A proline set in a helix marks one edge of a largely nonpolar patch, bordered by lysine and arginine, on nuclear protein SET from the Patescibacteria group. That patch is the site for a 71-residue minibinder.

The target sequence, possibly a single domain of the protein: MKKIYIGKSRIDGKGIFAGEFIPKGKLIQYISGTKVKKLPKTKEDSLSIPTWFGLGRSYWMDPGNGSFRYLNHSCDPSAAVSGTKSLVALRDIPQNEEITFDYSMTDADPLWEMACSCKAKNCRGTIHSIQFVSPDIFKKHMPHVPRYFQRLYLRTYVSGKVKSKNHAG

The starting binder: NEENDPSPAGRRRRRIDRLLRDLFHDEFGLSDRQADIVRDASRRYEDGDFSGLPAVDADPTLAAFFDFLYN

Backbone model:
């Protein structure tokens, strides 16, 4: 696995940084945390859920006080989750560059939304769960999208049940 | 008819459809005809209508894709 460290982020608070050069496609780390069961049914439920990593419809990985609580979102991420918890590089990541992830790729809650200030050229402004991600964005992450979220995304678009969100343009 | 809608919303839907067809083709090897078949079958299936399944079952690629989605 590759060396990482916690530092001051230009995105939000603290962030995770590459402790060495990480080639595209390389395993960075296994994301760790506690498995938690919760099915949000209201907007209030969604607002009360910390930023956890989705594992399925009602299961989440809570990083707690571990380092992965500092993995920040970017709409132009350097990393993705493959399988259940494998953090892999989507592109070459220079030493001392912040490692970022697209939070939409592991979120299934249709009521969830988050304001984004990642400052990427392609920033979506407000991010939502994976069902509302455009197919070109989803395609750029493949095959590094966890299986549950691949199935959810594809069923949504195959059945034609997708409703657009504002700002997706 | 939503498919011929010239509004901004109609143009956005057609762009999304093109991107979706590219996704099906490049990641899952589905032709446009295969994508049409499985999209119709899936829409029906999620509404409890199984009439689209014979066309899916007749194509080994579609049968495997449908199994991935639902099993």
């Amino acid at each position: 696995m590759k060396k990482i460290y916690i530092g001051k982020s230009r995105i939000d608070g603290k962030g995770i940084f590459a402790g060495e050069f990480i080639p595209k496609g390389k395993l960075i780390q296994y994301i760790s945390g506690t498995k938690v069961k919760k099915l949000p049914k209201t907007k209030e439920d969604s607002l009360s859920i910390p930023t956890w990593f989705g594992l399925g419809r009602s299961y989440w990985m809570d990083p707690g006080n571990g380092s992965f609580r500092y993995l920040n979102h970017s709409c132009d991420p350097s990393a993705a989750v493959s399988g259940t918890k494998s953090l892999v590089a989507l592109r070459d990541i220079p030493q001392n560059e912040e490692i970022t992830f697209d939070y939409s790729m592991t979120d299934a809650d249709p009521l969830w939304e988050m304001a984004c200030s990642c400052k990427a050229k392609n920033c979506r402004g407000t991010i939502h769960s994976i069902q509302f991600v455009s197919p070109d964005i989803f395609k750029k992450h493949m095959p590094h999208v966890p299986r549950y979220f691949q199935r959810l995304y594809l069923r949504t678009y195959v059945s034609g049940k997708v409703k657009s969100k504002n700002h997706a343009g | 008819n939503e498919e011929n809608d010239p509004s901004p919303a109609g143009r956005r839907r057609r762009r999304i459809d093109r991107l979706l067809r590219d996704l099906f083709h490049d990641e899952f090897g589905l032709s446009d005809r295969q994508a049409d078949i499985v999209r119709d079958a899936s829409r029906r299936y999620e509404d409890g209508d199984f009439s689209g399944l014979p066309a899916v079952d007749a194509d080994p690629t579609l049968a495997a894709f449908f199994d991935f989605l639902y099993n």

All structures and outcomes here are computed predictions, plausible but untested by experiment. Each design is made from, and compared with, the best one so far, called the parent. Residues named below belong to the binder if numbered up to 71, and to the target if numbered above 130.

At the start, the binder's helix 1 lies across target P135, K139, M142, L154 and Y157. Helix 2 meets V158 and S159, while helix 4 reaches R147, R151, R155 and their nonpolar neighbours.

Problem: What follows from D to Y at position 22, E to D at position 27 and F to L at position 65?

Solution: The design scores far below the parent, and cannot be placed reliably on the target. In the parent, D22 grazes target K139, E27 rests against K139 and M142, and F65 meets V158. Shortening the latter two side chains may loosen the fit.

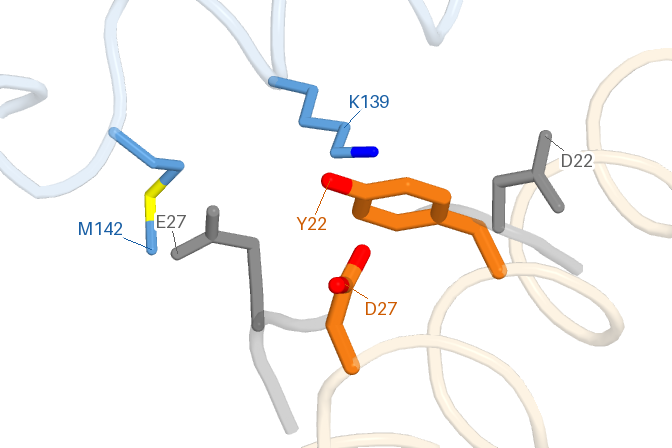
E to D at position 27 and D to Y at position 22 are overlaid on the parent's pose near K139 and M142, with old side chains gray, new ones orange and target residues blue. The close-ups each come from a single predicted structure, whose polar contacts are dashed; only those that persist from model to model count as bonds in the text.

Problem: How do D to R at position 22 and S to A at position 42 fare?

Solution: Predicted affinity increases, and this design becomes the parent. Position 22 still only brushes target K139, A42 keeps serine's contact with V158, and binder F28 gains M142. Alanine favors helices and suits a nonpolar neighbour, but either edit could be responsible.

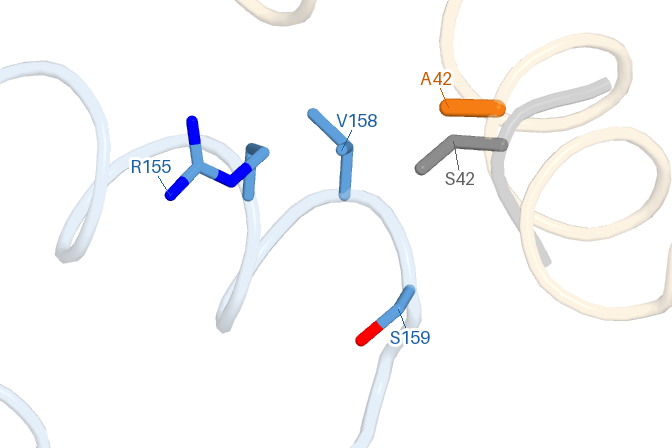
S to A at position 42 appears with target R155, V158 and S159.

Problem: What about L to S at position 20 with R to K at position 44?

Solution: The pair is predicted to be very harmful. L20 lies against target P135 and Y157, which the small, polar serine hardly reaches, and binder E27 and F28 lose M142. Position 44 has no lasting target contact either way, making serine the likelier cause.

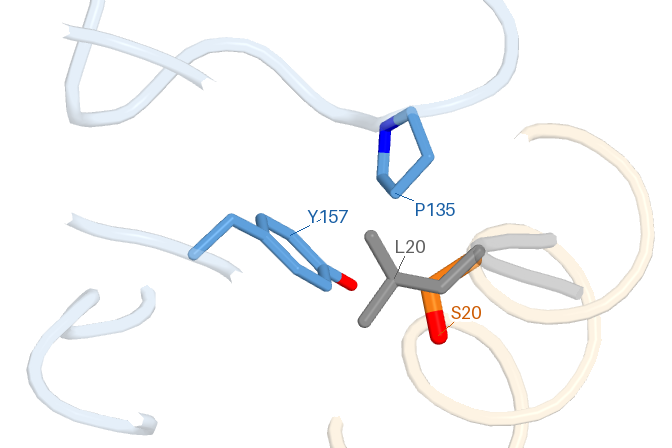
L to S at position 20 is shown beside target P135 and Y157.

Problem: What happens with I to Y at position 16, F to W at position 24 and E to V at position 27?

Solution: Predicted affinity decreases sharply. Y16 keeps target P135 but trades Y157 for S134, W24 adds L154 to its V158 contact, and V27 keeps M142 but loses K139. Larger rings and a branched valine may fit helix 1 poorly, though their effects cannot be separated.

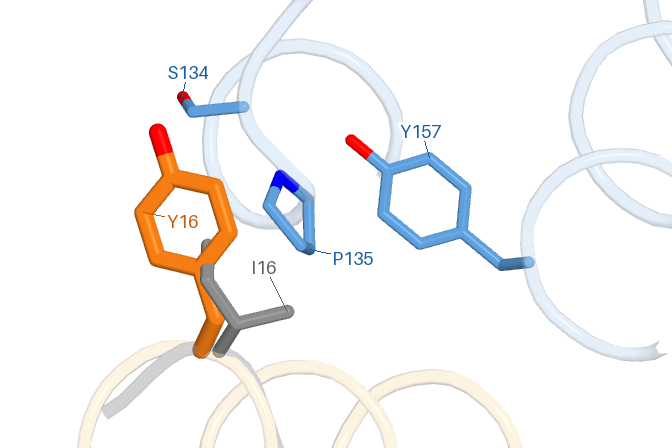
I to Y at position 16 appears with target S134, P135 and Y157.

Problem: How does the binder take G to D at position 10, L to S at position 20 and Y to F at position 70?

Solution: It is predicted to bind much worse, with no dependable placement. In the parent, G10 is off the interface and Y70 lies against target R155. Removing leucine from P135 and Y157 is again a plausible cause.

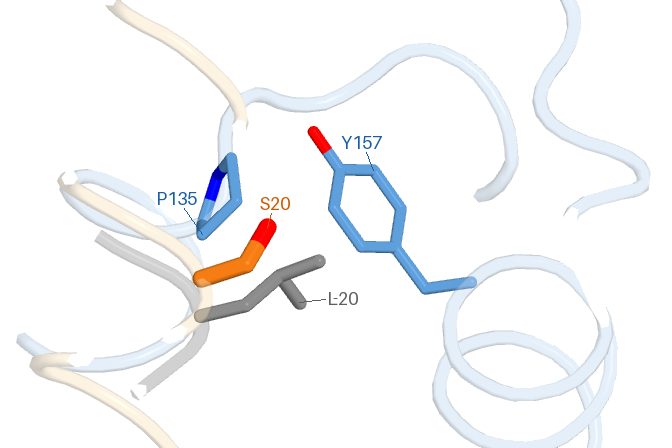
Target P135 and Y157 accompany L to S at position 20.

Problem: What comes of I to R at position 16, E to L at position 27 and Y to F at position 70?

Solution: This design scores far below the parent. R16 retains target Y157 but loses P135, and binder L19 loses D136. L27 adds F138, F70 stays on R155, and binder E46 gains a salt bridge to R155. Arginine's charge may suit the nonpolar spot beside P135 poorly enough to outweigh those gains.

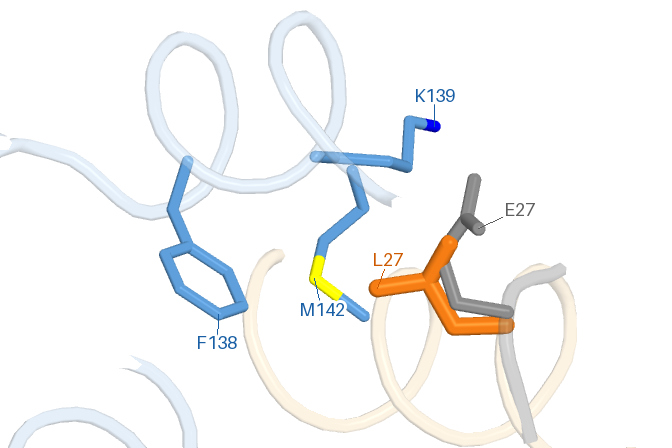
E to L at position 27 is shown with target F138, K139 and M142.

Problem: How do L to I at position 20, E to R at position 27 and R to K at position 43 compare?

Solution: Predicted affinity decreases greatly. I20 keeps leucine's partners, and R27 hydrogen bonds to the backbone of target K139 and M142. However, K43 nearly leaves S159, and binder L69 loses its backbone hydrogen bond to R155. A positive charge at position 27, near K139, may also cost something.

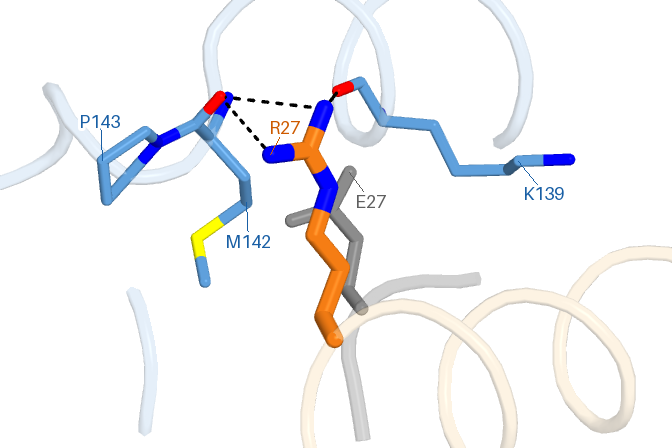
E to R at position 27 appears near target K139, M142 and P143.

Problem: What results from I to L at position 16, E to L at position 27 and R to G at position 39?

Solution: The design is predicted to bind better, and all three edits carry forward. L16 keeps target P135 and exchanges Y157 for H167. L27 adds F138 to K139 and M142, while G39 largely gives up V158. Elsewhere, binder L23 gains P135, F24 gains Y157 and L69 gains a backbone hydrogen bond to R151, although D26 and F28 lose some packing. Leucine plausibly suits the greasy F138 and M142, but it also appeared in a much lower-scoring design, so context matters.

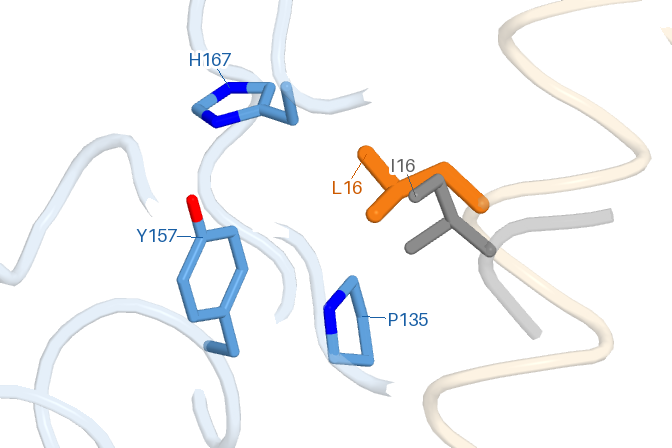
I to L at position 16 is shown with target P135, Y157 and H167.

Problem: How does this parent respond to L to S at position 20, G to R at position 39 and P to A at position 54?

Solution: The edits are predicted to be very harmful. S20 loses target P135 and only skims Y157, and binder L16 also leaves P135. R39 regains V158, while position 54, in helix 3, stays off the interface. Uncovering the proline may explain the drop.

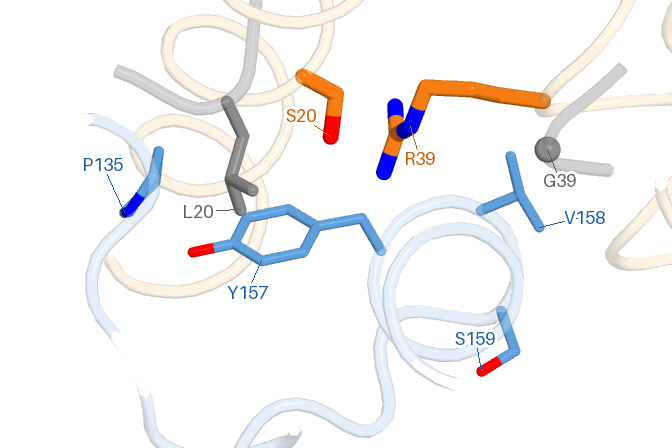
L to S at position 20 and G to R at position 39 appear with target P135, Y157, V158 and S159.

Problem: What about F to Y at position 24, V to F at position 38 and D to R at position 57?

Solution: The design scores far below the parent, and its position on the target is uncertain. The parent's F24 nestles among target L154, Y157 and V158, V38 grazes V158, and D57 makes no regular contact. A buried hydroxyl or extra bulk at position 38 could disrupt that arrangement.

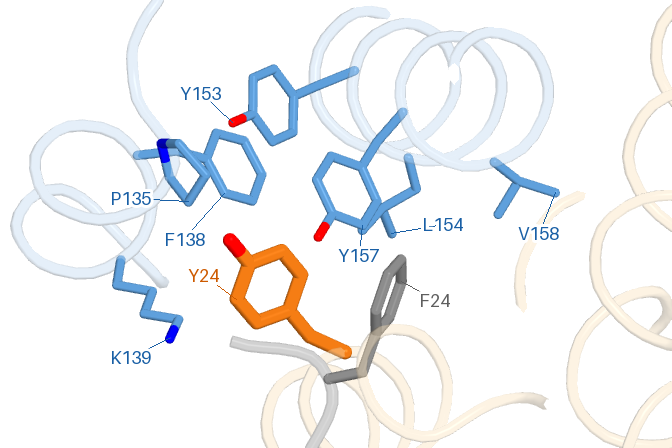
F to Y at position 24 is shown with target residues including L154, Y157 and V158.

Problem: What do F to Y at position 24, A to Y at position 35 and G to R at position 39 do together?

Solution: Predicted affinity decreases steeply. Y24 hydrogen bonds to the backbone of target L154 but loses Y157. Y35 newly brushes V158 and R39 settles against it, while binder L69 loses it. The hydrogen bond may not repay the cost of taking a hydroxyl out of water.

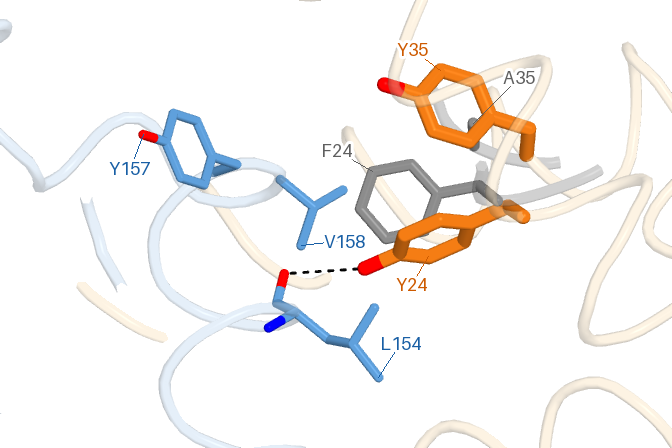
F to Y at position 24 and A to Y at position 35 appear with target L154, Y157 and V158.

Problem: How do L to S at position 20, F to Y at position 24 and N to Q at position 71 fare?

Solution: This design is predicted to bind far worse. Y24 again bonds to the target's L154 backbone, and position 71 remains marginal at R151. Binder positions 16, 19, 20 and 23 all lose P135, and new contacts with Y157 and Y153 apparently cannot compensate.

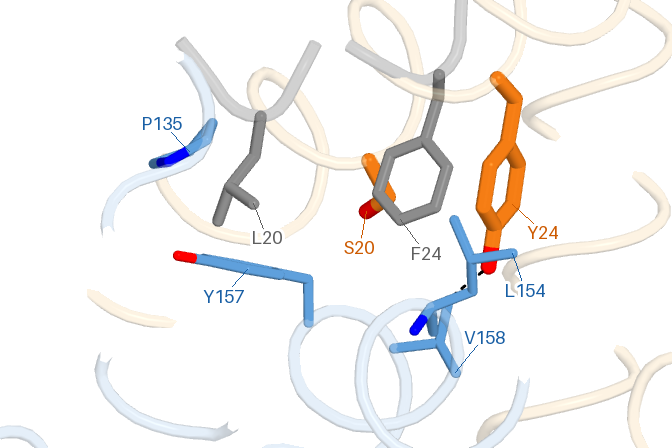
F to Y at position 24 and L to S at position 20 are shown near target P135, L154, Y157 and V158.

Problem: What if the only edits are L to S at position 20 and F to Y at position 24?

Solution: The design again scores far below the parent, now without a trustworthy complex. The terminal glutamine is therefore unnecessary for the loss. Both edits put hydroxyls where the parent presents hydrocarbon to target P135, L154 and Y157, a likely mismatch.

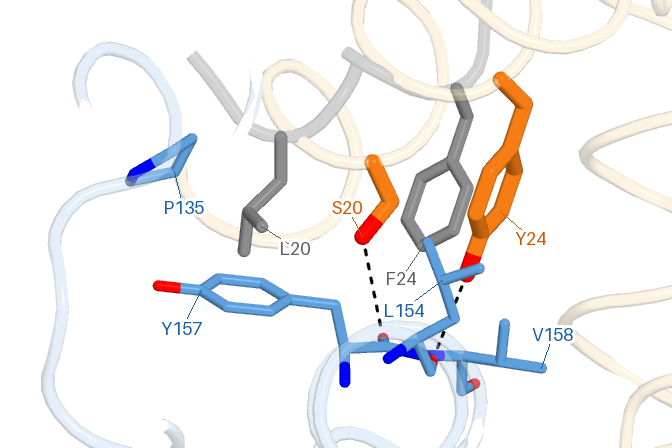
Target P135, L154, Y157 and V158 accompany F to Y at position 24 and L to S at position 20.

Problem: What follows from L to E at position 19, G to R at position 39 and D to E at position 57?

Solution: Predicted affinity decreases. E19 keeps leucine's contacts with target P135 and D136, but brings its negative charge close to that aspartate, suggesting repulsion. R39 recovers V158 and position 57 stays clear of the target, while binder F24 loses Y157 and L27 loses F138.

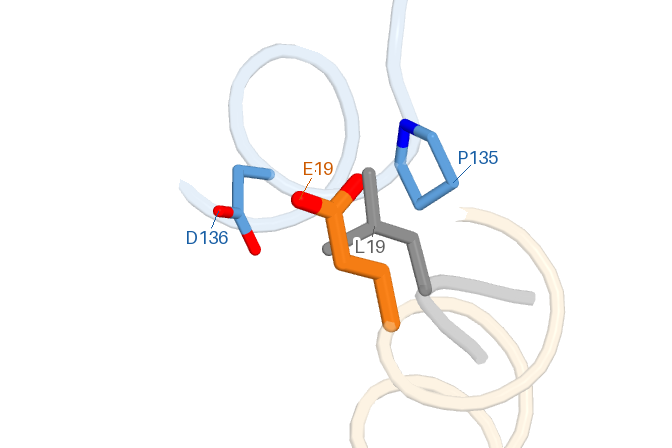
L to E at position 19 appears beside target P135 and D136.

Problem: What is the effect of L to I at position 16 with F to L at position 68?

Solution: The pair is predicted to be strongly harmful. I16 loses target P135 and H167, and scarcely reaches Y157. L68 keeps the backbone hydrogen bond to R151 but loses the ring's packing against R147, R151 and L154. Either loss could outweigh the salt bridge gained between binder D47 and target K161.

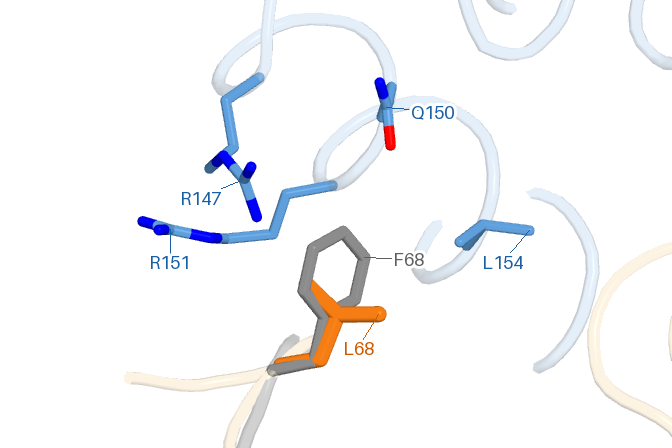
F to L at position 68 is shown with target R147, Q150, R151 and L154.

Problem: How does L to S at position 20 combine with V to F at position 38?

Solution: The design is predicted to bind much worse, and no convincing bound arrangement emerges. Serine removes bulk from beside target P135 and Y157, while phenylalanine might crowd helix 2 near V158, but both explanations rest on the parent's structure.

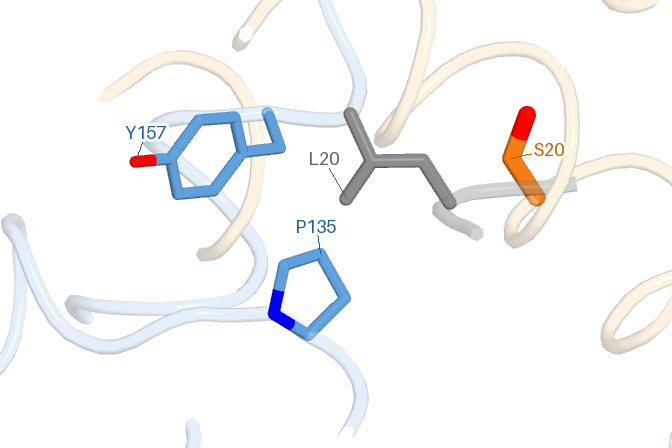
L to S at position 20 is overlaid on the parent's pose beside target P135 and Y157.

Problem: What happens with F to I at position 24, L to T at position 27 and F to M at position 28?

Solution: Predicted affinity decreases by a wide margin, and the binder shifts. I24 holds target L154 but loses Y157 and V158. T27 leaves F138, K139 and M142, and M28 leaves L154. These smaller side chains seem unable to fill the space between helix 1 and the target.

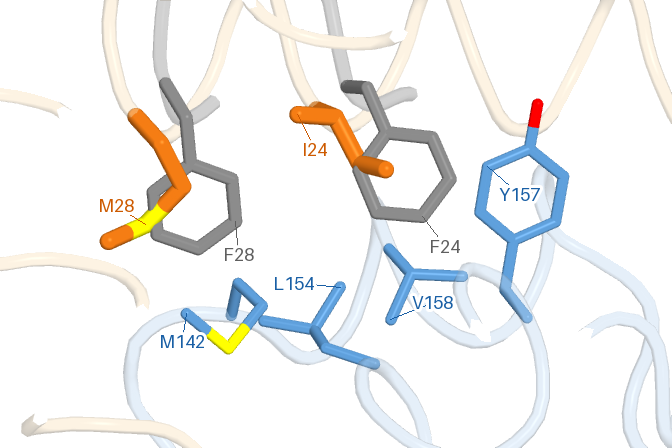
F to I at position 24 and F to M at position 28 appear with target M142, L154, Y157 and V158.

Problem: What about R to Y at position 22, L to D at position 23 and Y to W at position 70?

Solution: The design scores far below the parent, with its binding mode unresolved. In the parent, R22 is peripheral, L23 covers target P135 and F138, and Y70 meets R155. Burying aspartate against nonpolar rings is a likely penalty, though it is not tested alone.

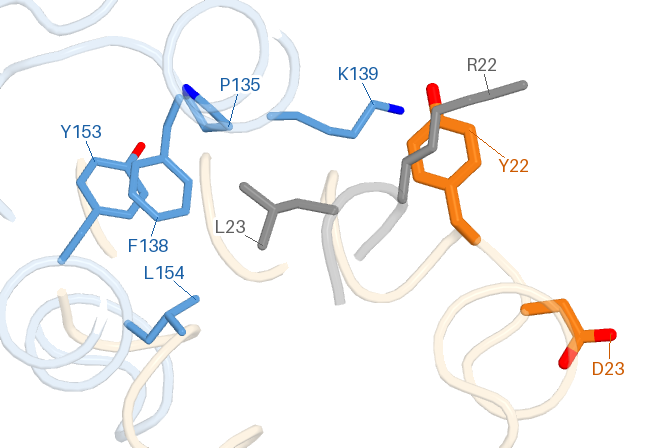
L to D at position 23 and R to Y at position 22 are overlaid on the parent's pose near target P135, F138, K139, Y153 and L154.

Problem: How does L to S at position 20 combine with A to Y at position 35?

Solution: The pair is predicted to be harmless, scoring about level with the parent, which is retained. S20 loses target P135 but keeps Y157, and Y35 reaches V158, which alanine did not. Binder L23 gains Y153, D26 packs against K139 and D47 forms a salt bridge with K161, while L16, F24 and L69 each lose packing. The gains may offset serine's cost, but the contacts do not fully explain this tolerance.

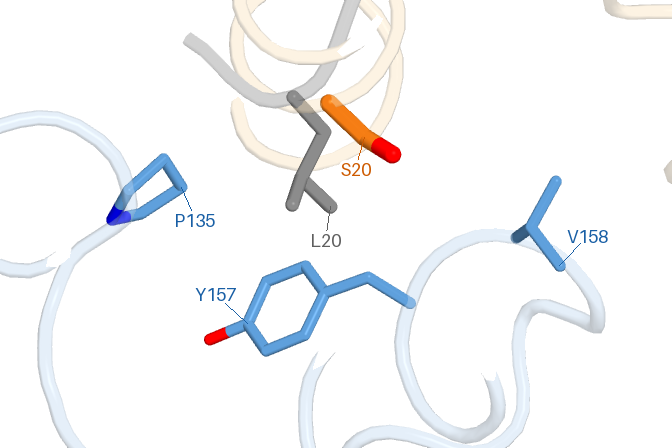
L to S at position 20 appears with target P135, Y157 and V158.

The best design overall scores far above the start. It carries I to L at position 16, D to R at position 22, E to L at position 27, R to G at position 39 and S to A at position 42, and its interface is modelled with confidence.

Its sequence: NEENDPSPAGRRRRRLDRLLRRLFHDLFGLSDRQADIVGDAARRYEDGDFSGLPAVDADPTLAAFFDFLYN

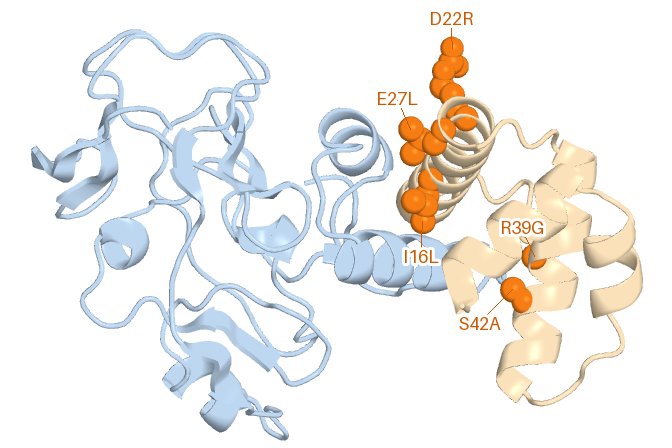
The whole final complex shows the target in pale blue and the binder in pale orange, with side chains that differ from the start as orange spheres.

For this target, the predictions favor a continuous nonpolar face on helix 1. Leucines at binder positions 16, 19, 20 and 23 surround target P135, L27 spans F138, K139 and M142, and F24 and F28 cover L154, with F24 also reaching Y157 and V158. On helix 4, they favor an aromatic F68 against target R147 and R151, alongside L69, whose backbone hydrogen bonds to R151 and R155. Binder F65 and Y70 add packing, D26 pairs with target K139, and small residues at positions 39 and 42 are accommodated near V158.

Because the edits come in groups, individual preferences remain inferences. The predictions generally disfavor charge at positions 16, 19 and 23, tyrosine at position 24, and the loss of rings at positions 24, 28 and 68. They also disfavor serine at position 20, which is tolerated only in the design that pairs it with tyrosine at position 35.